The site on ClpS, the adapter protein of the ATP-dependent Clp protease, poses a mixed chemical problem. A binder must cover methionine and valine side chains, satisfy the polar groups beside them, and accommodate a neighbouring strand surface that combines tryptophans with an arginine. The binder here is an antibody Fv, and residues are numbered sequentially along each chain.

Target: MGRVTTPAPVELDEPASELGLALQDPWVTIVWNDPVNLMSYVAYVFRTYFGYTEEKATELMLAVHHEGRAVVSSGSREQMERHVQAMHEYGLWATLQKSDSV

Starting design: VH: QVQLVQSGAEVKKPGASVKVSCKGSGYTFIDYAMHWVRQAPGQRLEWIGEILAEYGYTRYNQKFKGRVTLTVDISASTAYMELSSLRSEDTAVYYCARAKGLTTIFDIWGQGTLVTVSS VL: DVVMTQSPLSLPVTPGEPASISCRSSQSLLLGNRNRYLNWYLQKPGQSPQLLIYGTSNRASGVPDRFSGSGSGTDFTLKISRVEAEDVGVYYCMQVVEAPFTFGQGTKVEIK

Backbone model:
């Protein structure tokens, strides 16, 4: 539960973030922008539900605003489904996807 | 009542700069992004950029290539757009518009500011 | 940039008759399989634009129910079921899926 795969120390460059996502090959929760939620509320949800720092929650919220979406968590299908449902309960639009299709 | 009130018309020469203000009232200023849009005579509306009042983050239409700077004064509930190196094709009415939420929905617009660039 | 194309550009109407305005985008406006990223504005003569429709089909506060929006993907329509004299002005569609956000050319609706 909450199994964000802590990567085994990959000696390779940190800039392989896309490769790191593909290597994790689990599921992801994607939050999409929508017309009803204030930016501060979205950041609040990310801090409160996922326990993220203010800096990470803001980065994810800005990605939702600027890119139209953000991957907010990764892990098992079952855990990501719970996250999608929790996002919906907070009033955010979210979907589940396999990480290799993001 | 919610409103956006802009500064008055400007006449400028090519190469000068202009700074247009947009004062919001009747709402919580930091809850909304402020966008800027212009309309040249006989032309469609053109998006210039946005500023997130609380965070100060900006995003610009690349067409303006660093000639535009957006700022806010939160204590005065006022947004500013500065456009530098003015050209005659910058002659337009400039609007501010607030946007609610993560998407770009302009529910309230300022009255517009005519900027005329003529030699 | 996403190019927005409106038709017709000029629309003379008789009061009481319907009007229909088409807006087409150069690429899909779907995001996360949602169809919510096209807005419509009305600019009455001598005024700032005002919001009519957001999220493709939602009327803004105070907008009469004779206005409706529809469409998906690349093709969108604004309909006025019975045009009234107060409806004259220029109608603009705007995509908000990808910056720079872009507007159509405008459709001028006028009473003939």
């Amino acid at each position: 539960m909450g199994r964000v795969t802590t990567p085994a120390p990959v000696e390779l460059d940190e800039p392989a973030s896309e490769l790191g996502l593909a290597l994790q090959d689990p599921w992801v929760t994607i939050v999409w922008n929508d017309p009803v939620n204030l930016m501060s509320y979205v950041a609040y949800v990310f801090r409160t539900y996922f326990g993220y720092t203010e800096e990470k929650a803001t980065e994810l919220m800005l990605a939702v605003h600027h890119e139209g979406r953000a991957v907010v968590s990764s892990g098992s299908r079952e855990q990501m489904e719970r996250h999608v449902q929790a996002m919906h309960e907070y009033g955010l639009w979210a979907t589940l996807q396999k990480s290799d299709s993001v | 009542q919610v409103q956006l009130v802009q500064s008055g018309a400007e006449v400028k020469k090519p190469g000068a700069s202009v700074k247009v203000s947009c004062k919001g009232s009747g709402y919580t200023f930091i809850d909304y992004a402020m966008h800027w849009v212009r309309q040249a005579p006989g032309q469609r509306l053109e998006w210039i950029g946005e500023i997130l009042a609380e965070y100060g983050y900006t995003r610009y239409n690349q067409k303006f290539k660093g000639r535009v700077t957006l700022t806010v004064d939160i204590s005065a509930s006022t947004a500013y757009m500065e456009l530098s190196s003015l050209r005659s094709e910058d002659t337009a009415v400039y609007y501010c518009a607030r946007a609610k939420g993560l998407t770009t929905i302009f529910d309230i617009w300022g009255q517009g500011t005519l900027v005329t660039v003529s030699s | 940039d996403v190019v927005m194309t409106q038709s017709p550009l000029s629309l003379p109407v008789t009061p009481g008759e319907p009007a229909s305005i088409s807006c087409r985008s150069s690429q899909s406006l779907l995001l996360g399989n949602r169809n919510r990223y096209l807005n419509w504005y009305l600019q009455k003569p001598g005024q700032s634009p005002q919001l009519l429709i957001y999220g493709t089909s939602n009327r803004a506060s105070g907008v009469p129910d004779r206005f409706s929006g529809s469409g998906s993907g690349t093709d969108f329509t604004l309909k006025i079921s019975r045009v009234e004299a107060e409806d004259v002005g220029v109608y603009y569609c705007m995509q908000v899926v990808e910056a720079p956000f872009t507007f159509g050319q405008g459709t001028k609706v006028e009473i003939k």

All structures and binding effects described here are computed, and none has been measured. Each mutant is compared with the reference, the best design up to that point.

Heavy-chain Tyr55Trp + Ile105Asn with light-chain Tyr37Asn alters three loops. Heavy-chain Tyr55 rests on target Thr58 and Met61, heavy-chain Ile105 meets target Pro35, and light-chain Tyr37 hydrogen-bonds to the backbone of target Asn33. The combination is expected to hurt. No reliable bound structure emerges, so the effect of the larger ring cannot be separated from that of the asparagines.

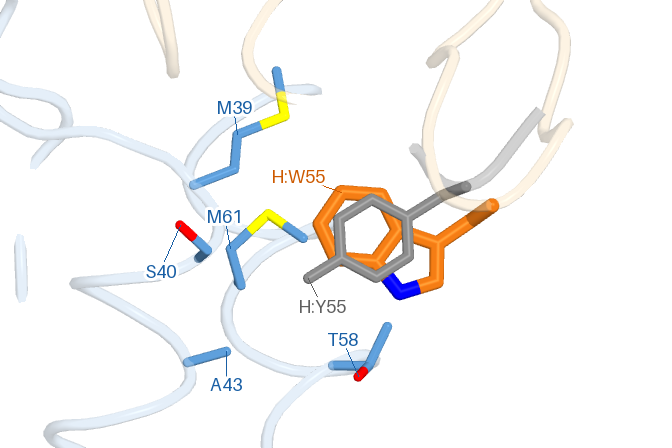
Heavy-chain Tyr55Trp is shown near target Met39, Thr58 and Met61, with the old side chain gray, the new one orange and target residues blue. Throughout, dashed lines are the polar contacts of just the one model drawn; the text goes by what most predictions agree on, which may be fewer bonds.

Light-chain Leu31Arg + Tyr37Phe replaces a leucine lying against target Trp32 and Gly68 and removes the hydroxyl that bonds to target Asn33. This is expected to hurt badly, and the binding geometry becomes uncertain. Repulsion from nearby target Arg69 may contribute.

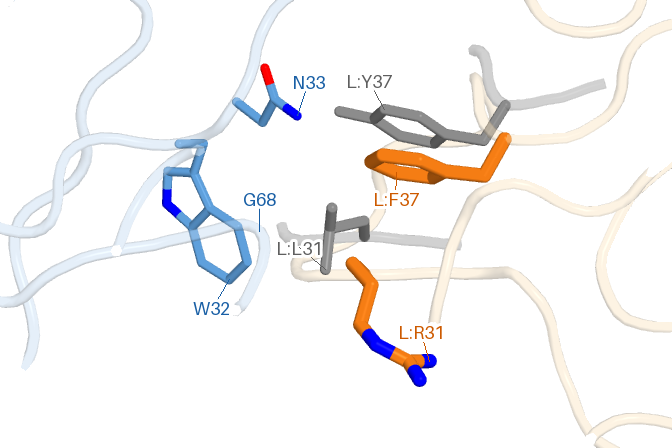
Light-chain Leu31Arg + Tyr37Phe is shown with target Trp32, Asn33 and Gly68.

Heavy-chain Leu102Phe is paired with light-chain Gly32Ser. The leucine sits in CDR-H3 among target Asn33, Met39, Val42, Met61 and Val64, while its backbone bonds to target Asp34, Asn37 and His65. The glycine only grazes target Trp32 and Trp93. The pair is expected to hurt severely. There is no dependable structure, but a rigid ring may not fit the space that leucine fills.

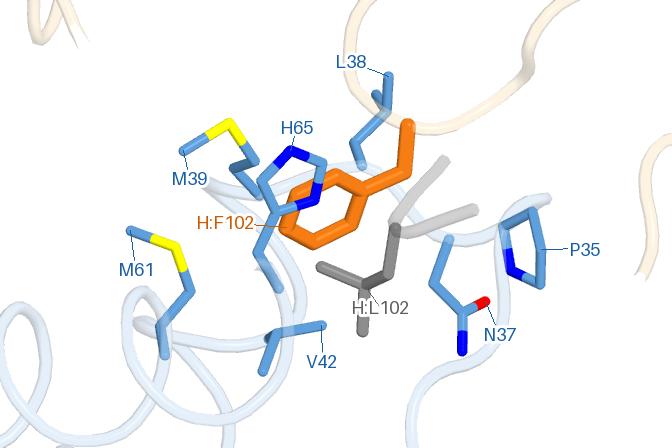
Heavy-chain Leu102Phe is shown among target Met39, Val42, Met61 and His65.

Heavy-chain Tyr55Phe alone removes the hydroxyl from the ring on target Thr58 and Met61. Small as it is, the change is expected to hurt greatly, and the complex cannot be placed with confidence. The contacts do not explain this, since the tyrosine shows no hydrogen bond to the target.

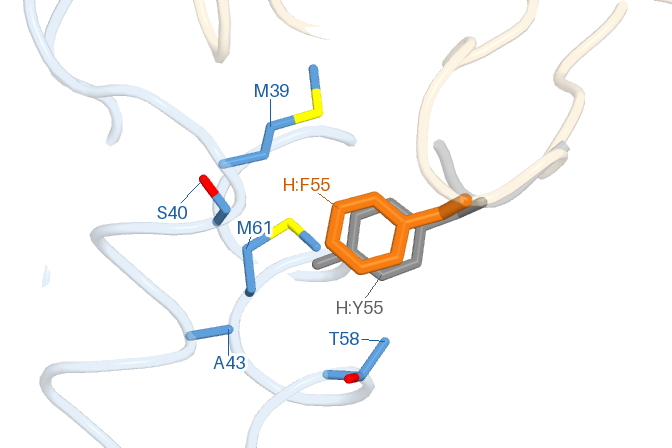
Heavy-chain Tyr55Phe is shown beside target Met39, Thr58 and Met61.

The next mutant combines heavy-chain Gly101Asn with light-chain Leu31Tyr + Arg34Gly. The glycine skims the target from Asp34 to Met39, the leucine contacts target Trp32 and Gly68, and the arginine lies on target Trp93. Together these changes are expected to hurt considerably, leaving no trustworthy arrangement. Crowding beside CDR-H3 and lost cover on the tryptophan are both plausible causes.

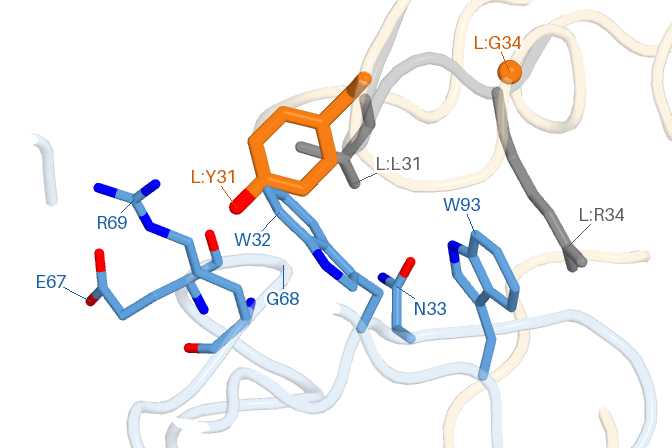
Light-chain Leu31Tyr + Arg34Gly is overlaid on the reference pose near target Trp32, Gly68 and Trp93.

Heavy-chain Gly101Lys with light-chain Leu31Tyr changes the same glycine near target Pro35 and the same leucine on target Trp32. This too is expected to hurt sharply, with no settled binding mode. Light-chain Arg34 is intact here, which suggests that added bulk at one or both positions is damaging enough.

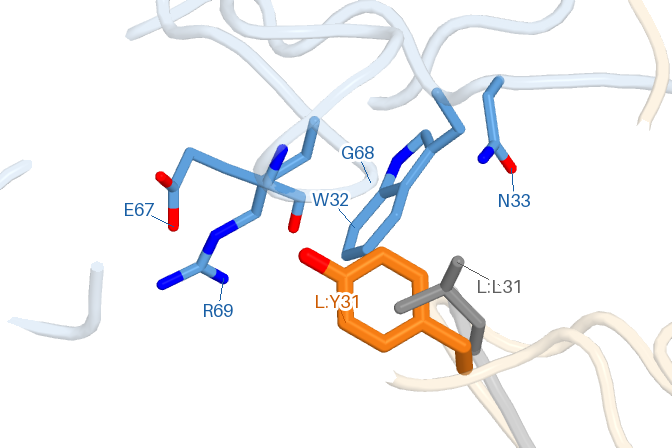
Light-chain Leu31Tyr is overlaid on the reference pose beside target Trp32, Gly68 and Arg69.

Heavy-chain Arg59Trp + Gly101Leu + Leu102Tyr replaces an arginine that bonds to the backbone of target His66, along with the CDR-H3 pair next to target Met39. The set is expected to hurt a great deal. Its contacts are unresolved, but tyrosine may overfill the leucine's hydrophobic pocket, and tryptophan is unlikely to reproduce the arginine's bond.

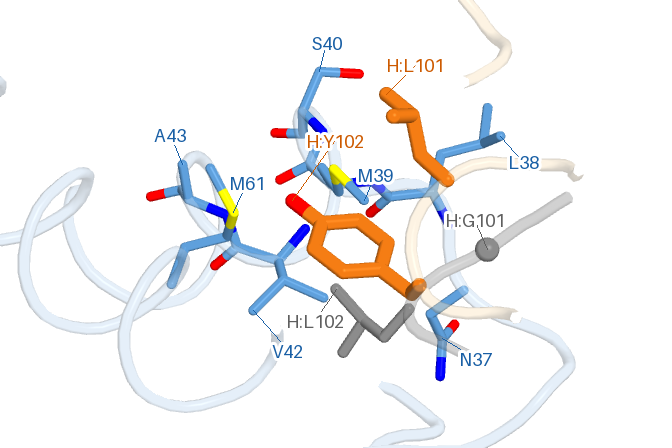
Heavy-chain Gly101Leu + Leu102Tyr is overlaid on the reference pose near target Leu38, Met39, Val42 and Met61.

Heavy-chain Lys100Pro accompanies light-chain Arg34Val + Tyr37Asn. The lysine brushes target Pro35, the arginine covers target Trp93, and the tyrosine bonds to target Asn33. This mutant is expected to help, and it replaces the starting design as the reference. The valine touches both target Trp32 and Trp93, the proline stays marginal, and the asparagine makes no lasting contact. Elsewhere, heavy-chain Tyr55 reaches target Met39, the heavy-chain Leu102 backbone bonds to target Asn33, and light-chain Leu31 meets target Arg69. These gains may outweigh the lost tyrosine bond.

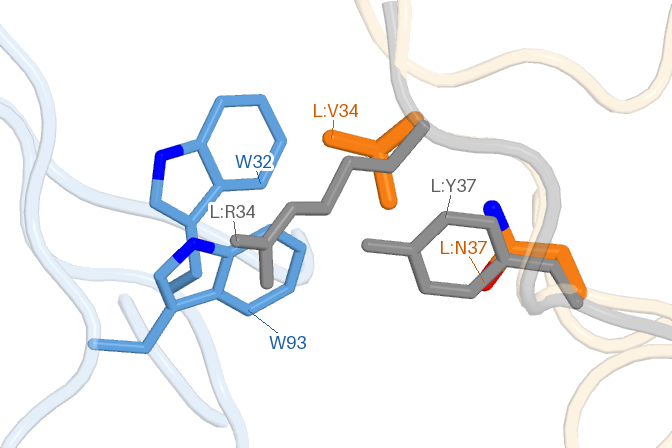
Light-chain Arg34Val + Tyr37Asn is shown by target Trp32 and Trp93, with the previous binder overlaid on the new pose.

Heavy-chain Thr103Gln with light-chain Leu31His changes a threonine on target Asp34 and Pro35 and the leucine on target Trp32, Gly68 and Arg69. The two are expected to hurt markedly. No clear structure results, though the longer glutamine could disturb the close approach of CDR-H3.

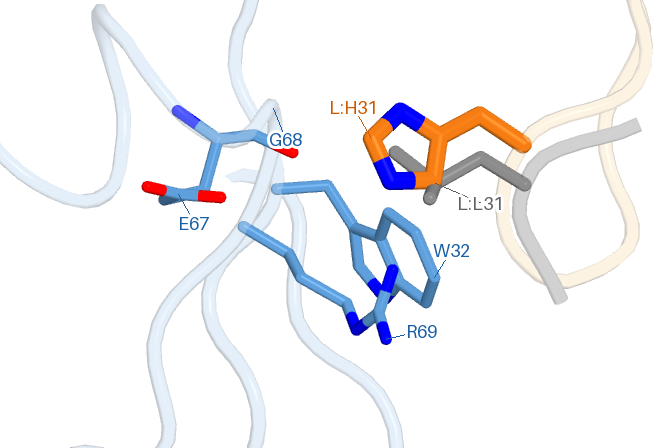
Light-chain Leu31His is shown with target Trp32, Gly68 and Arg69.

Heavy-chain Leu52Val shortens a CDR-H2 side chain that touches target Met39 and His65. It is expected to help and is carried forward. Valine keeps only the methionine contact, so it may preserve useful hydrophobic packing while easing crowding near the histidine.

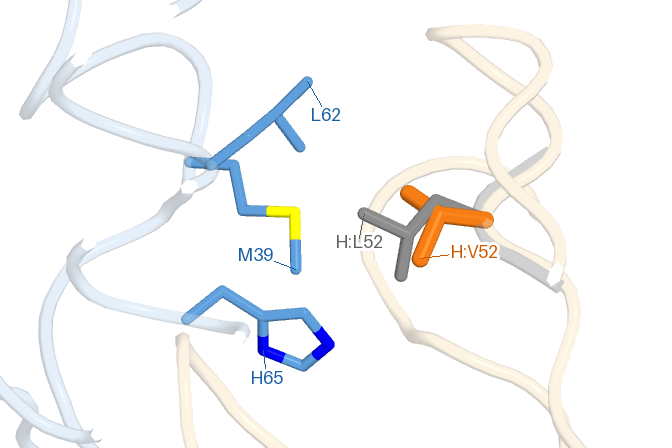
Heavy-chain Leu52Val is shown with target Met39, Leu62 and His65.

Heavy-chain Tyr55Phe + Pro100Ile comes with light-chain Val34Tyr. The old tyrosine lies on target Met39, Thr58 and Met61, the proline now on target Pro35, and the valine on both target tryptophans. Expected to help, this mutant becomes the reference. Phenylalanine extends to target Ser40 and Leu62, while the other new residues keep their predecessors' partners. Heavy-chain Tyr32 gains target Leu38, and heavy-chain Leu102 loses its bond to target Asn33 and its packing against target His65. Because heavy-chain Tyr55Phe alone is strongly unfavourable in the starting design, its effect probably depends on its surroundings, or the accompanying changes compensate.

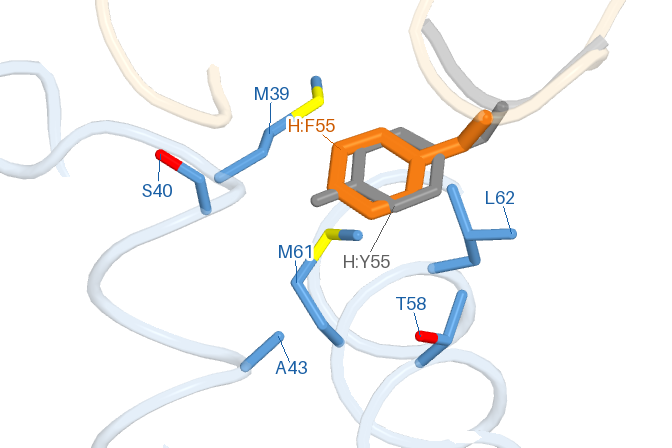
Heavy-chain Tyr55Phe is shown with target Met39, Ser40, Thr58, Met61 and Leu62.

Heavy-chain Gly56Asn with light-chain Leu31Asp replaces a glycine without a stable target partner and the leucine on target Trp32, Gly68 and Arg69. The pair is expected to help, and both changes are kept. Aspartate stays against target Trp32 and forms a salt bridge with target Arg69. The asparagine makes no steady contact, and heavy-chain Tyr32 leaves target Leu38. Charge pairing is the likeliest explanation, although no mutant isolates it.

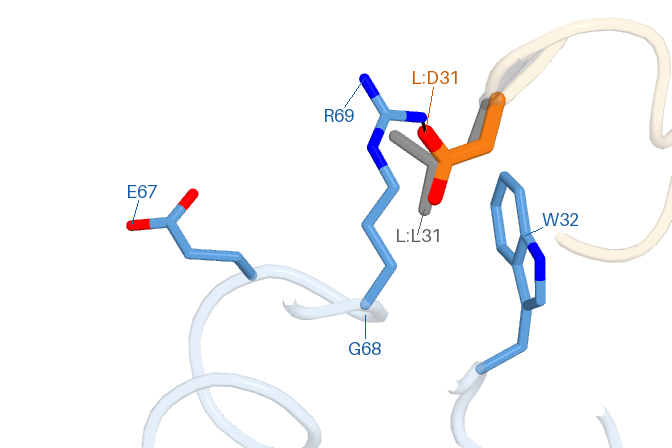
Light-chain Leu31Asp is shown with target Trp32, Gly68 and Arg69.

Heavy-chain Val52Arg + Phe55Trp + Leu102Met changes residues that all touch target Met39, with the latter two also on target Met61. The combination is expected to hurt substantially and gives no credible complex. A charge beside methionine, a wider ring or the loss of leucine's branched shape could each spoil this hydrophobic fit.

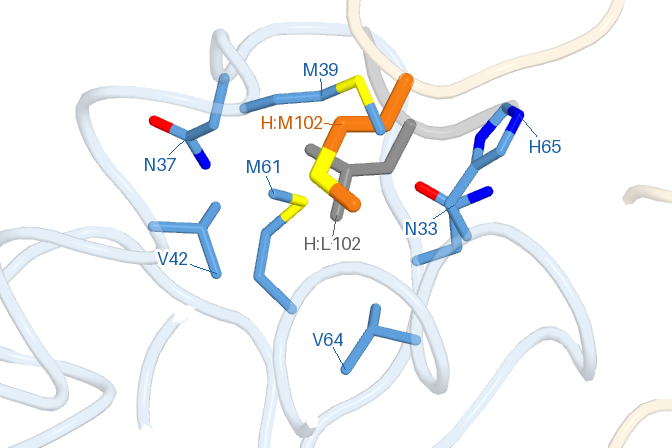
Heavy-chain Leu102Met is shown among target Met39, Val42, Met61 and Val64.

Heavy-chain Glu50Arg + Leu102Gln is combined with light-chain Tyr34Phe. The glutamate hydrogen-bonds to target His65, the leucine fills the pocket, and the tyrosine touches target Trp32, Trp93 and Thr95. These changes are expected to hurt heavily, and the new contacts cannot be assigned. Burying a polar amide and removing the histidine's acidic partner are both likely costs.

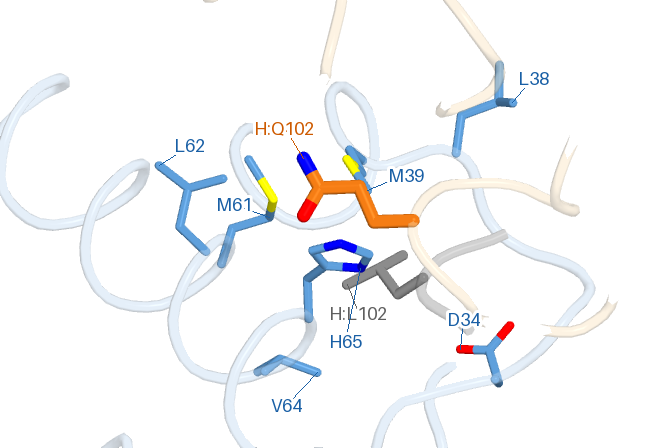
Heavy-chain Leu102Gln is overlaid on the reference pose among target Met39, Met61, Val64 and His65.

Light-chain Gly32Ile adds a side chain where glycine makes only glancing contact with target Trp32 and Arg69. The change is expected to help and enters the reference. Isoleucine settles against both residues, and light-chain Asp31 now also packs against target Arg69. The branched hydrocarbon probably fills spare space beside the salt bridge.

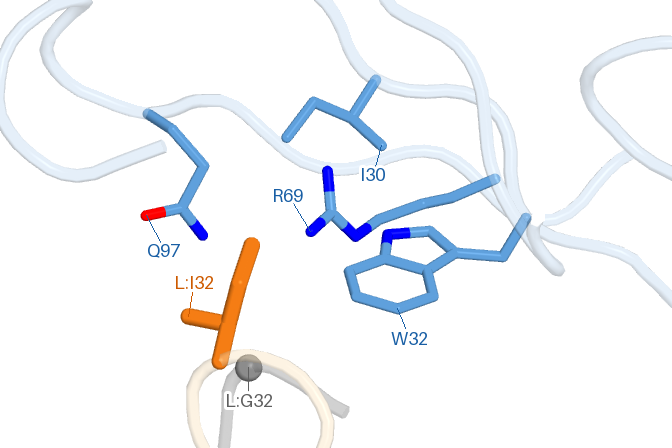
Light-chain Gly32Ile is shown with target Ile30, Trp32, Arg69 and Gln97.

Heavy-chain Ile100Phe joins light-chain Tyr34Lys + Arg36Lys. The isoleucine touches target Pro35 and the tyrosine covers both target tryptophans. The arginine lies on target Trp93 and bonds to the backbone and side chain of target Asn33. This mutant is expected to hurt severely. Phenylalanine keeps the proline contact, but neither lysine holds on to the target. Heavy-chain Thr103 also loses target Asn33, and light-chain Asp31 loses its packing against target Trp32 and Arg69. Lysine lacks the flat face of a ring or guanidinium group, which may explain why CDR-L1 loosens.

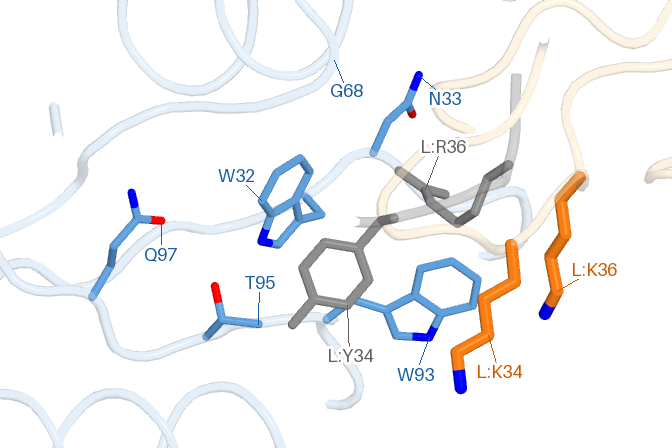
Light-chain Tyr34Lys + Arg36Lys is shown with target Trp32, Asn33 and Trp93.

The best design overall is the reference that includes light-chain Gly32Ile. Relative to the start, it carries heavy-chain Leu52Val + Tyr55Phe + Gly56Asn + Lys100Ile and light-chain Leu31Asp + Gly32Ile + Arg34Tyr + Tyr37Asn. Together these changes are expected to help greatly, and the interface is modelled with confidence.

Final design: VH: QVQLVQSGAEVKKPGASVKVSCKGSGYTFIDYAMHWVRQAPGQRLEWIGEIVAEFNYTRYNQKFKGRVTLTVDISASTAYMELSSLRSEDTAVYYCARAIGLTTIFDIWGQGTLVTVSS VL: DVVMTQSPLSLPVTPGEPASISCRSSQSLLDINYNRNLNWYLQKPGQSPQLLIYGTSNRASGVPDRFSGSGSGTDFTLKISRVEAEDVGVYYCMQVVEAPFTFGQGTKVEIK

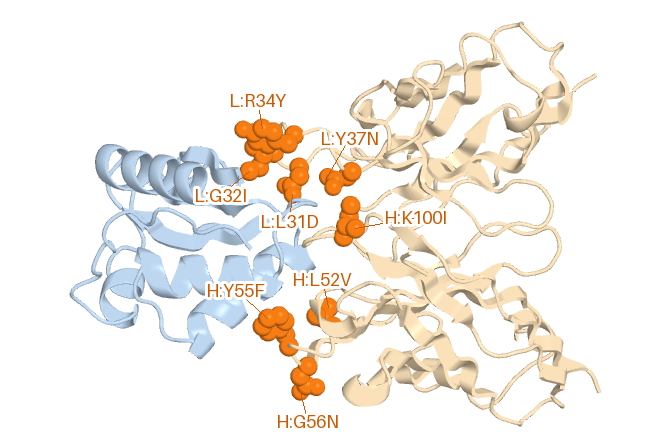
The whole final complex is shown with the target pale blue, the binder pale orange and side chains that differ from the start as orange spheres.

Against this target, the predictions favour heavy-chain Leu102 in the pocket of target Met39, Val42, Met61 and Val64, with its backbone bonded to target Asp34 and His65 and with heavy-chain Gly101 and Thr103 on either side. Every mutant that alters these three binder positions is expected to hurt, although each also carries other changes. Around the pocket, the preferred heavy chain has a compact hydrophobic residue at 52, a single aromatic ring at 55 whose best form may depend on context, and a nonpolar residue at 100. It also retains Glu50, Tyr57 and Arg59 as hydrogen-bond partners for target His65 and His66.

On the light chain, the predictions favour an acid at 31 opposite target Arg69, a branched hydrophobic residue at 32, an uncharged side chain at 34 spanning target Trp32 and Trp93, and arginine at 36 for target Asn33. They argue for avoiding extra bulk or polarity at the tip of CDR-H3, basic or aromatic residues at light-chain 31, and lysines over the target tryptophans.